User: The target is a RES family NAD+ phosphorylase from Pseudoxanthomonas: MDTITAFQIDQQDRREDLFTPTCTPARWTSGRCPAVYASCAASTALLEFLVHQELVPSTLCCGRLALRADAITTLDVLPEGWNDWPYRPDVQQLGDDWLVSCQALALRIPSAVAPASFNLLINPRHPAYSECALQFVESFRADTRLRR

The starting design is a 70-residue minibinder: QDARELIELYLEAFDESRNPTLREKALEAAQQIAEEIPDPEERERWKEKLRVMAEEEEARQEAEEEEAQQ

Predicted complex (target, then binder):
């Protein structure tokens, strides 16, 4: 069975919240449906984290969630202005409608902050969600001298 | 080891982004992490590499600003 890895990065003290569904507005959802928003690469997840940080924490964590590759749908046609700021309501509505349709586990969408990479809009209400496996959570620390 | 891996992740993020602010944040974070590398020779090699990258990025952004004003 082919899988892909979805990534999330946050500060270390938020590690227990990784991959927890939220109803938070984002580029591809208004937040009226629960969703898990993740990235297809760790570096992309880092960029998505950085976009909201004024100061970068020295201690981060990176979570990896395994998803079945055959349960992912790619968005073939991008709405005009999808990468605009502030977020466009019509793009958010597209993601909301997709979540409600429950047609697949995850939607692969382009990343505005990493143009050659993708994010995943993961539907926690899809039956396949219970089969996702948290592979592990790594902690990254900048100062190894203090541990000795 | 953790410091080097984290620097490399920030540099990968730097390369992926076209957003000047995000590129600056990634590079600044890498520089802060490099200060904490325990081995003095490795620390100074990383600091010099990152310093050069920061100067090049600043020059690139200045050139883009000058072109946009024309």
């Amino acid at each position: 069975m082919d899988t892909i890895t979805a990534f999330q990065i946050d500060q270390q003290d938020r590690r227990e919240d990784l991959f927890t569904p939220t109803c938070t507005p984002a580029r591809w959802t208004s937040g009226r449906c629960p969703a898990v928003y993740a990235s297809c690469a760790a570096s992309t997840a880092l960029l998505e984290f950085l976009v909201h940080q004024e100061l970068v924490p020295s201690t981060l964590c990176c979570g990896r969630l395994a998803l079945r590759a055959d349960a992912i749908t790619t968005l073939d046609v991008l709405p005009e202005g999808w990468n605009d700021w502030p977020y466009r309501p019509d793009v958010q509505q597209l993601g909301d409608d997709w979540l409600v349709s429950c047609q697949a586990l995850a939607l692969r969408i382009p990343s505005a902050v990493a143009p050659a990479s993708f994010n995943l809009l993961i539907n926690p209400r899809h039956p396949a969600y219970s089969e996702c496996a948290l592979q592990f959570v790594e902690s990254f620390r900048a100062d190894t001298r203090l541990r000795r | 080891q953790d410091a080097r891996e984290l620097i490399e992740l920030y540099l990968e993020a730097f390369d992926e982004s076209r957003n000047p602010t995000l590129r600056e944040k990634a590079l600044e974070a890498a520089q802060q992490i490099a200060e904490e590398i325990p081995d003095p020779e490795e620390r100074e090699r990383w600091k010099e590499k990152l310093r050069v990258m920061a100067e090049e990025e600043e020059a690139r952004q200045e050139a883009e600003e000058e072109e946009a004003q024309q």

How does it sit on the target?

Model: All structures and binding effects here are computed, and none is measured. The binder's first helix lays Leu9, Tyr10 and Ala13 along the target helix bearing Ala42, Leu46, Leu47 and Leu50, while binder Leu6 meets target Phe140. From the second helix, Leu22 joins that hydrophobic patch, Lys25 hydrogen bonds to the target backbone, and Ile33 and Glu36 rest against target Ala142.

User: Any binding benefit from Leu22→Tyr/Ala26→Phe/Arg43→Glu? Leu22 nestles among target Leu47, Leu50, Val51 and Val113, while the others make no lasting contact.

Model: None. It's a large predicted liability, and no reliable pose emerges. Bulky rings may crowd the interface, but the mutations' effects can't be separated.

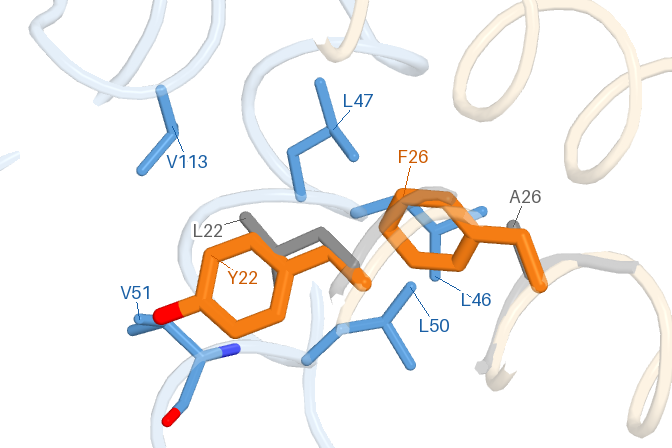
Leu22→Tyr/Ala26→Phe on the earlier pose, with old side chains gray, new ones orange, and target residues, including Leu47, Leu50 and Val113, blue. The close-ups each come from a single predicted structure, whose polar contacts are dashed; the text follows the consensus of the predictions, so the two can differ.

User: If the binder carried Leu9→Gln/Ala13→Ser/Lys25→Gly, would binding get stronger? Leu9 and Ala13 cover target Ala42, Ser43, Leu46 and Leu47, and Lys25 bonds to the backbone of target Leu50 and Gln53.

Model: No, it is predicted to weaken greatly, with no clear placement. Losing both hydrophobic surface and the lysine's amine is a plausible cause.

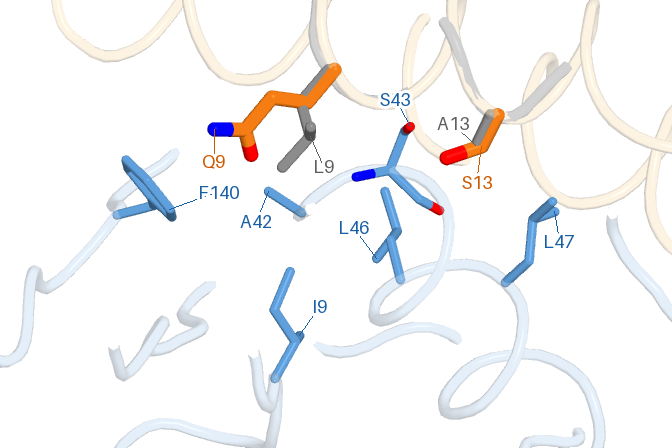
Leu9→Gln/Ala13→Ser on the earlier pose, near target Ala42, Leu46 and Leu47.

User: Predict the consequence of Ser17→Thr for target engagement. This loop serine touches target Leu47 and hydrogen bonds to the backbone of target Val113.

Model: Probably stronger engagement, making this the current lead. Threonine keeps both interactions. Its extra methyl may fit more snugly or steady the loop, though the contacts show no difference.

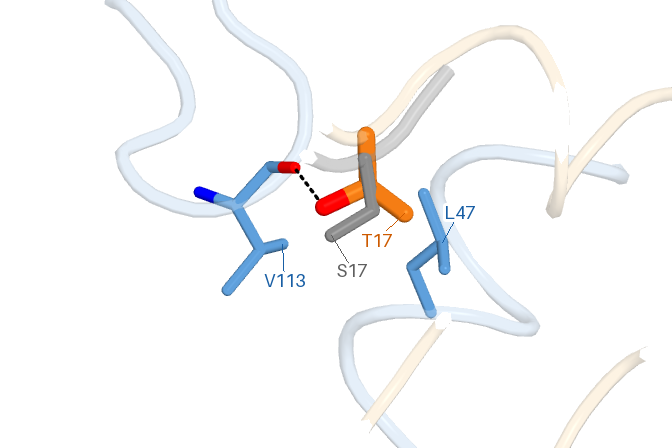
Ser17→Thr beside target Leu47 and Val113.

User: Any benefit from Arg18→Asn? This loop arginine only grazes target Val113.

Model: No predicted benefit, no harm, so it isn't kept. Asparagine brushes target Pro115 instead, suggesting a peripheral position.

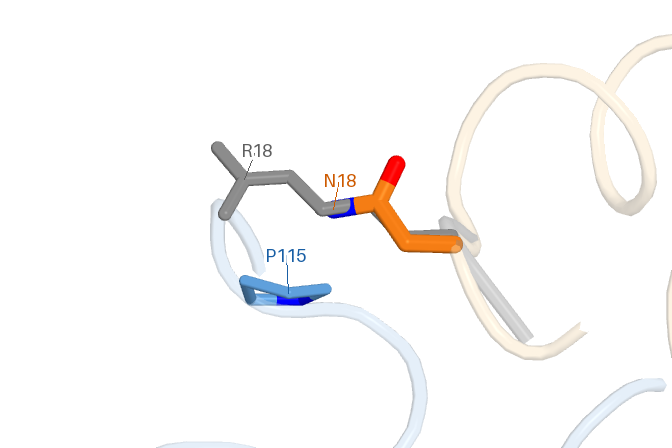
Arg18→Asn beside target Pro115.

User: Would Tyr10→Val/Ala13→Trp/Thr17→Ile strengthen binding? Tyr10 lies against target Leu46 and Leu50, Ala13 against Ser43 and Leu47, and Thr17 against Leu47 and the Val113 backbone.

Model: No, modelled binding is much weaker, without a dependable pose. Tryptophan may not fit alanine's space, valine has less reach than tyrosine, and isoleucine lacks a hydroxyl. Any of these could contribute.

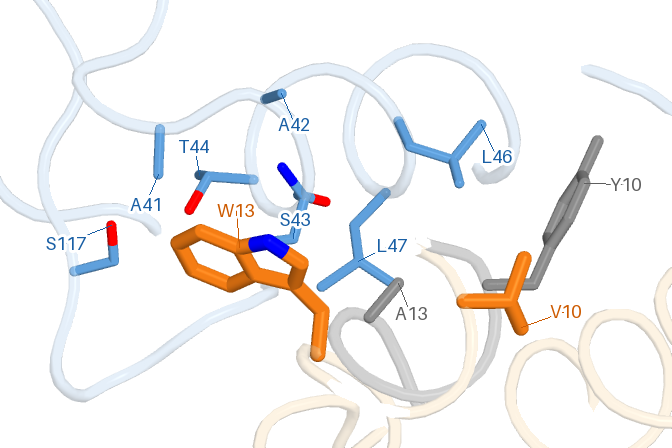
Tyr10→Val/Ala13→Trp on the earlier pose, near target Ser43, Leu46 and Leu47.

User: Predict the effect of Lys25→Met, replacing the lysine that bonds to the backbone of target Leu50 and Gln53.

Model: Probably far weaker engagement. Methionine leans on target Leu50 and Leu146, the binder shifts, and its Glu36 meets target Arg141. Backbone carbonyls at a helix end welcome a positive hydrogen bond donor, and hydrophobic contact apparently can't replace one.

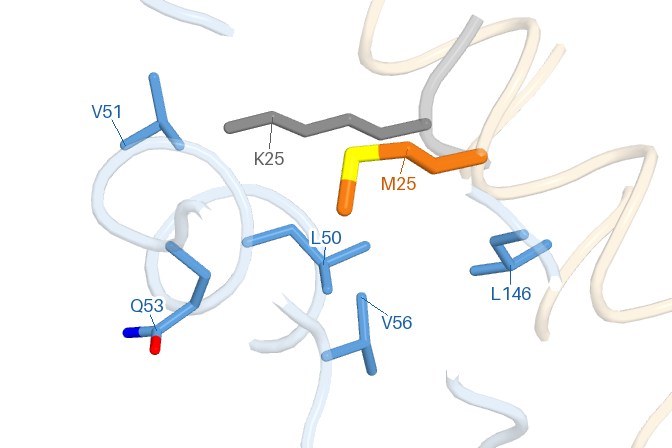
Lys25→Met among target Leu50, Gln53 and Leu146.

User: Any benefit from Thr17→Asn? The threonine touches target Leu47 and bonds to the backbone of target Val113.

Model: None. It's a severe predicted liability, leaving the pose uncertain. Asparagine can also form hydrogen bonds, but its longer amide probably misses the geometry a short hydroxyl side chain provides.

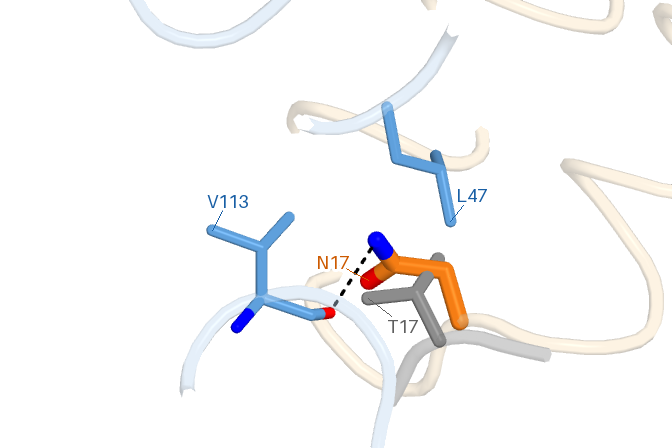
Thr17→Asn beside target Leu47 and Val113.

User: If the binder carried Tyr10→His, would it bind more strongly? The tyrosine rests on target Leu46 and Leu50.

Model: No, it is expected to bind far more weakly. The binder sits differently, and histidine finds no stable partner. A smaller, more polar ring likely covers those leucines poorly.

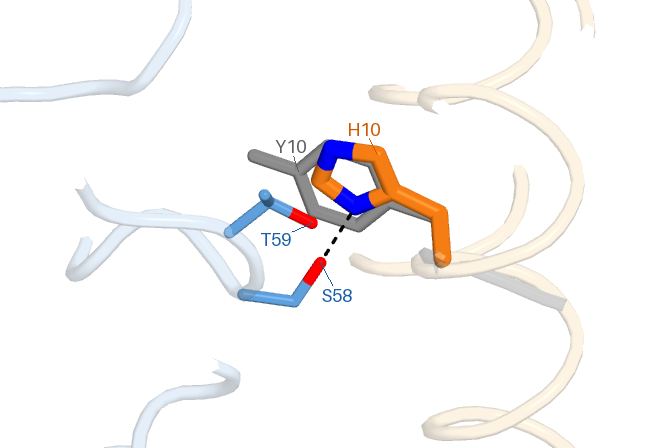
Tyr10→His near target Ser58 and Thr59, with the old binder overlaid on the new pose.

User: Predict the consequence of Tyr10→Leu/Glu12→Asn/Ala13→Phe. In this first-helix step, Tyr10 starts against target Leu46 and Leu50, Glu12 against Ser43, and Ala13 against Ser43 and Leu47.

Model: Probably much weaker engagement, with no settled pose. Losing the ring at binder position 10 or crowding position 13 could explain it, though neither is isolated here.

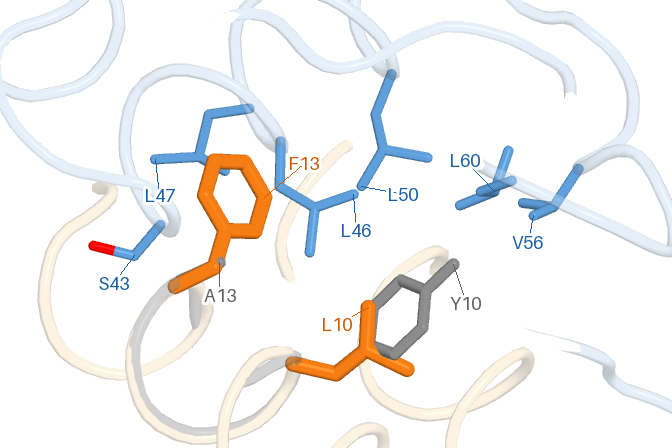
Tyr10→Leu/Ala13→Phe on the earlier pose, near target Leu46, Leu47 and Leu50.

User: Any benefit from Glu12→Gln/Glu16→Gln/Glu36→Tyr? Glu12 touches target Ser43, and Glu16 hydrogen bonds to Ser43 and Thr44. Glu36 abuts the like-charged target Asp143, makes a backbone hydrogen bond to Thr144 and forms a salt bridge with Arg145.

Model: Neither benefit nor harm is predicted, so the current lead stays. Gln12 skims target Ser43, while Gln16 keeps the hydrogen bonds and also reaches the Thr44 backbone, suggesting its charge is dispensable. Tyr36 lies against target Ala142, Asp143 and Leu146, perhaps trading the salt bridge for packing and less repulsion. Binder Glu5 nears the like-charged target Glu138.

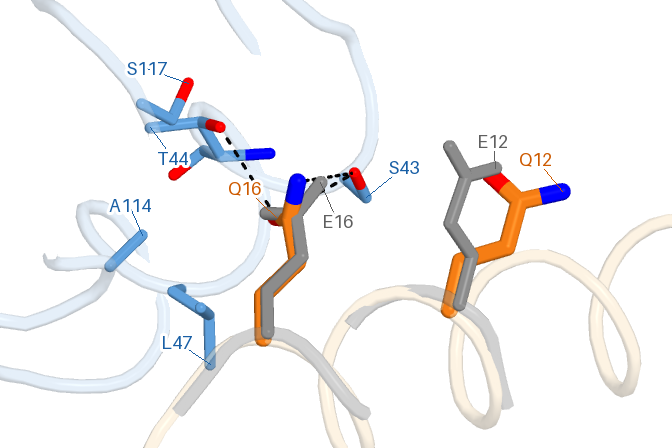
Glu12→Gln/Glu16→Gln near target Ser43 and Thr44.

User: Would Leu9→Tyr make binding stronger? The leucine fits against target Ala42, Ser43 and Leu46.

Model: No, predicted binding falls sharply. Tyrosine keeps target Ala42, reaches Phe140 and hydrogen bonds to Arg64, but leaves Ser43 and Leu46. The new bond seemingly can't repay the lost fit against the helix.

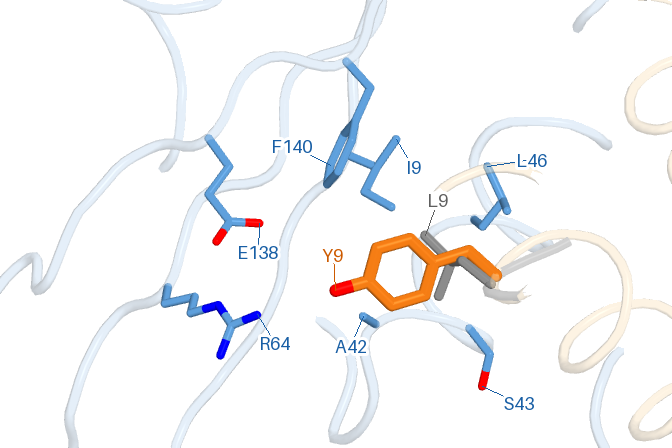
Leu9→Tyr among target Ala42, Leu46, Arg64 and Phe140.

User: Predict what Lys25→Asp does, given the lysine's bonds to the backbone of target Leu50 and Gln53.

Model: Probably far weaker engagement, and no trustworthy pose appears. Aspartate is short, negative and, like methionine, unable to donate those bonds, which again points to the amine's importance.

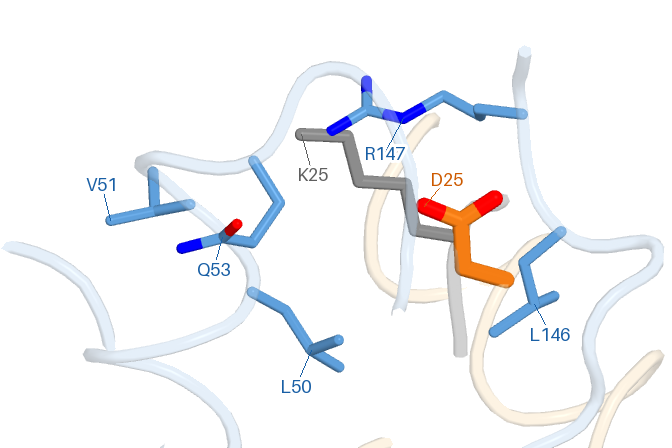
Lys25→Asp near target Leu50, Val51 and Gln53.

User: Any benefit from Leu6→Phe/Arg18→Asn/Glu36→Met? Leu6 touches target Phe140, Arg18 grazes Val113, and Glu36 meets Asp143, Thr144 and Arg145.

Model: Yes, a predicted benefit, and all three mutations enter the current lead. Phe6 spreads across target Leu60, Phe140, Arg141 and Ala142, Met36 rests on Ala142 and Asp143, and Asn18 brushes Pro115. Binder Leu9 also gains target Phe140, although binder Glu5 nears target Glu138. Broader hydrophobic coverage and less repulsion from target Asp143 may both help. Arg18→Asn is neutral alone, and the other two can't be disentangled.

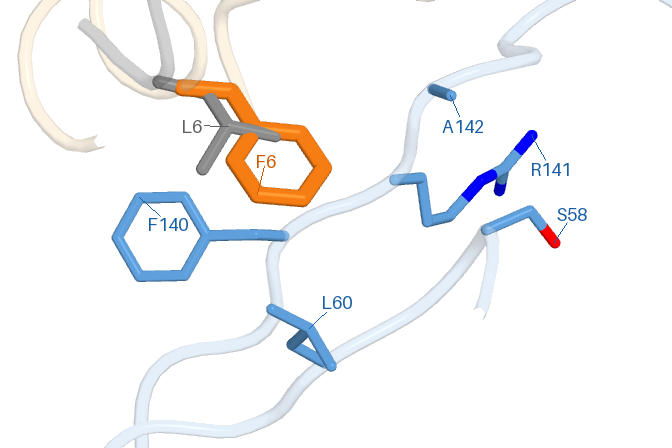
Leu6→Phe among target Leu60, Phe140, Arg141 and Ala142.

User: If the binder carried Leu9→Ile, would binding strengthen? Leu9 now contacts target Ala42, Ser43, Leu46 and Phe140.

Model: No, it is predicted to weaken greatly. Isoleucine retains only target Ala42. Binder Phe6 loses target Leu60 and Arg141, and binder Tyr10 exchanges target Leu50 for Phe140. The two side chains are similarly hydrophobic, so branching nearer the backbone probably spoils the fit.

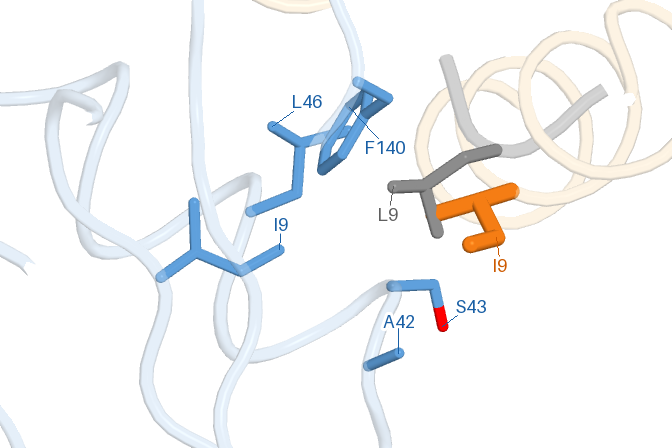
Leu9→Ile among target Ala42, Ser43, Leu46 and Phe140.

User: Predict the consequence of Gln1→Asn. This terminal glutamine has only glancing contact with target Thr144.

Model: Probably no change in engagement, so it isn't carried forward. Asparagine makes no persistent contact, as might be expected at a loose chain end.

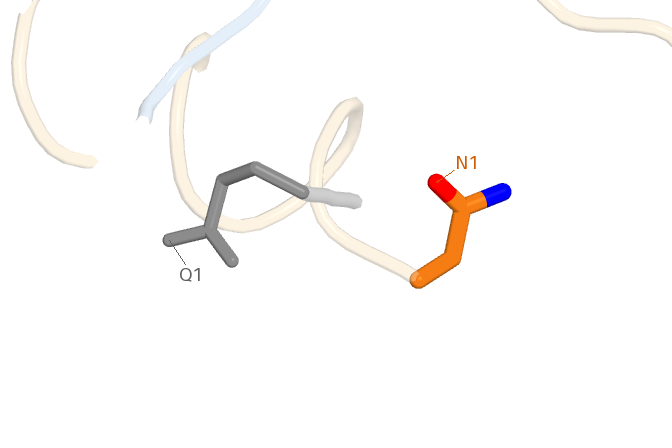
Gln1→Asn with the old binder overlaid on the new pose and no target residue close enough to draw.

User: Any benefit from Ile33→Lys? This second-helix isoleucine sits against target Ala142.

Model: None. It's a major predicted liability. Lysine only skims target Phe140, Arg141 and Ala142, while binder Phe6, Leu9 and Tyr10 lose target Leu60, Leu46 and Leu50, respectively. A charge here may unsettle the whole hydrophobic cluster.

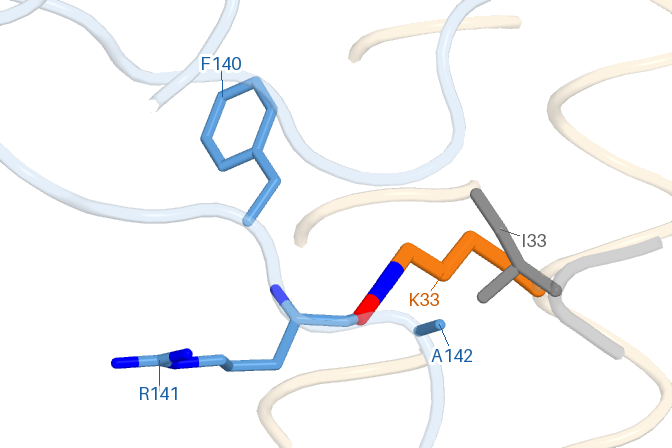
Ile33→Lys beside target Phe140, Arg141 and Ala142.

User: Would Leu9→Ile/Glu16→Val/Glu66→Arg strengthen binding? Leu9 touches target Ala42, Ser43, Leu46 and Phe140, and Glu16 bonds to Ser43 and Thr44. Glu66, in the binder's third helix, has no regular target partner.

Model: No, computed binding is far weaker. Ile9 keeps only target Ala42, and Val16 touches target Ala114 without the hydrogen bonds. The binder shifts, its Tyr10 leaving target Leu50 and Val56 while its Glu12 bonds to target Ser43. Leu9→Ile alone could account for the loss, so this step says little about the others.

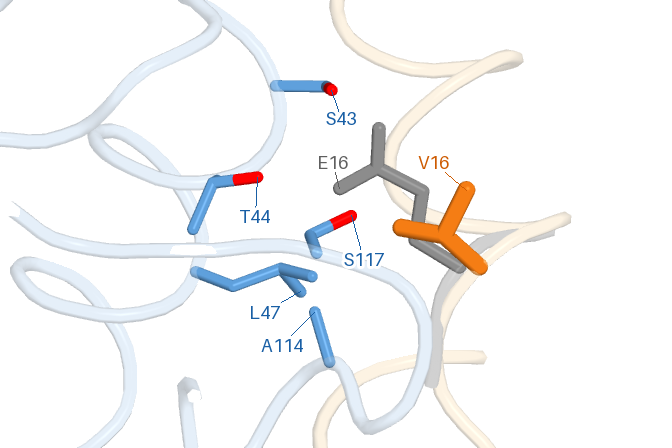
Glu16→Val near target Ser43, Thr44 and Ala114.

User: Predict the effect of Phe6→Thr/Leu9→Pro/Thr17→Phe. Phe6 and Leu9 cover the patch around target Leu46, Leu60 and Phe140, and Thr17 meets target Leu47 and Val113.

Model: Probably much weaker engagement, with no convincing placement. Threonine offers less hydrophobic surface, proline tends to break helices, and phenylalanine lacks a hydroxyl, so the blame may be shared.

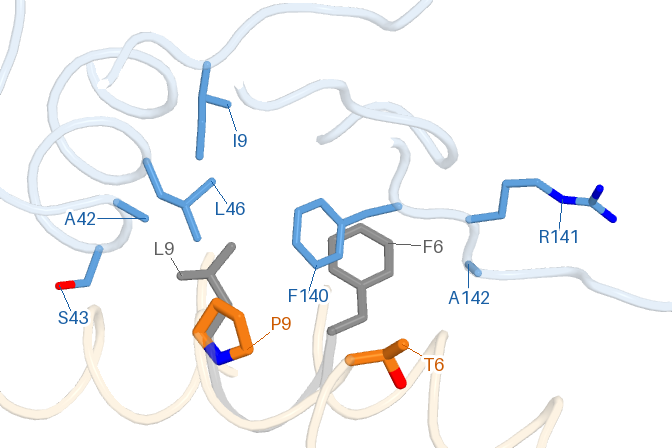
Phe6→Thr/Leu9→Pro on the earlier pose, near target Ala42, Leu46 and Phe140.

User: Which design comes out best overall?

Model: The one carrying Leu6→Phe/Ser17→Thr/Arg18→Asn/Glu36→Met: QDAREFIELYLEAFDETNNPTLREKALEAAQQIAEMIPDPEERERWKEKLRVMAEEEEARQEAEEEEAQQ

It is predicted to bind far better than the starting design, and its interface is modelled with confidence.

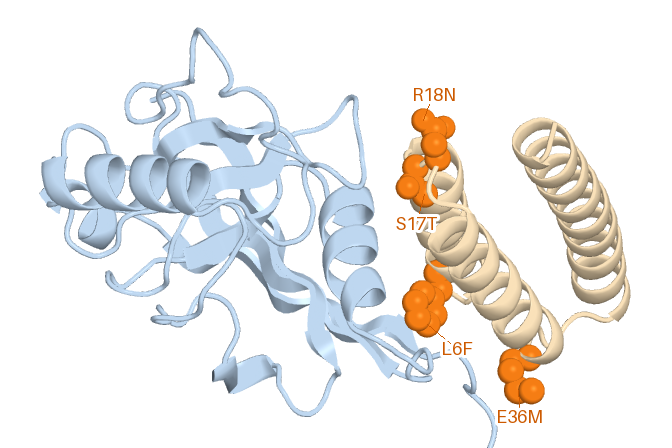
The whole final complex, with the target pale blue, the binder pale orange and side chains that differ from the start as orange spheres.

User: What does this target want from a binder?

Model: The predictions favor a closely fitted hydrophobic face over target Leu46, Leu47, Leu50 and Phe140. On the binder, that means leucine at 9, tyrosine at 10 and a nonpolar residue such as isoleucine at 33. Phenylalanine at 6 and methionine at 36 are favored as part of a combination. Ala13 and Leu22 also belong to this face, though larger replacements appear only alongside other mutations.

They also favor polar anchors around that face: lysine at 25 for the backbone of target Leu50 and Gln53, threonine at 17 for the backbone of target Val113, and glutamate or glutamine at 16 for target Ser43 and Thr44. Binder positions 1 and 18 look tolerant. The changes to avoid are reshaping Leu9, shrinking Tyr10, putting lysine at 33, or removing the hydroxyl at 17 or the amine at 25.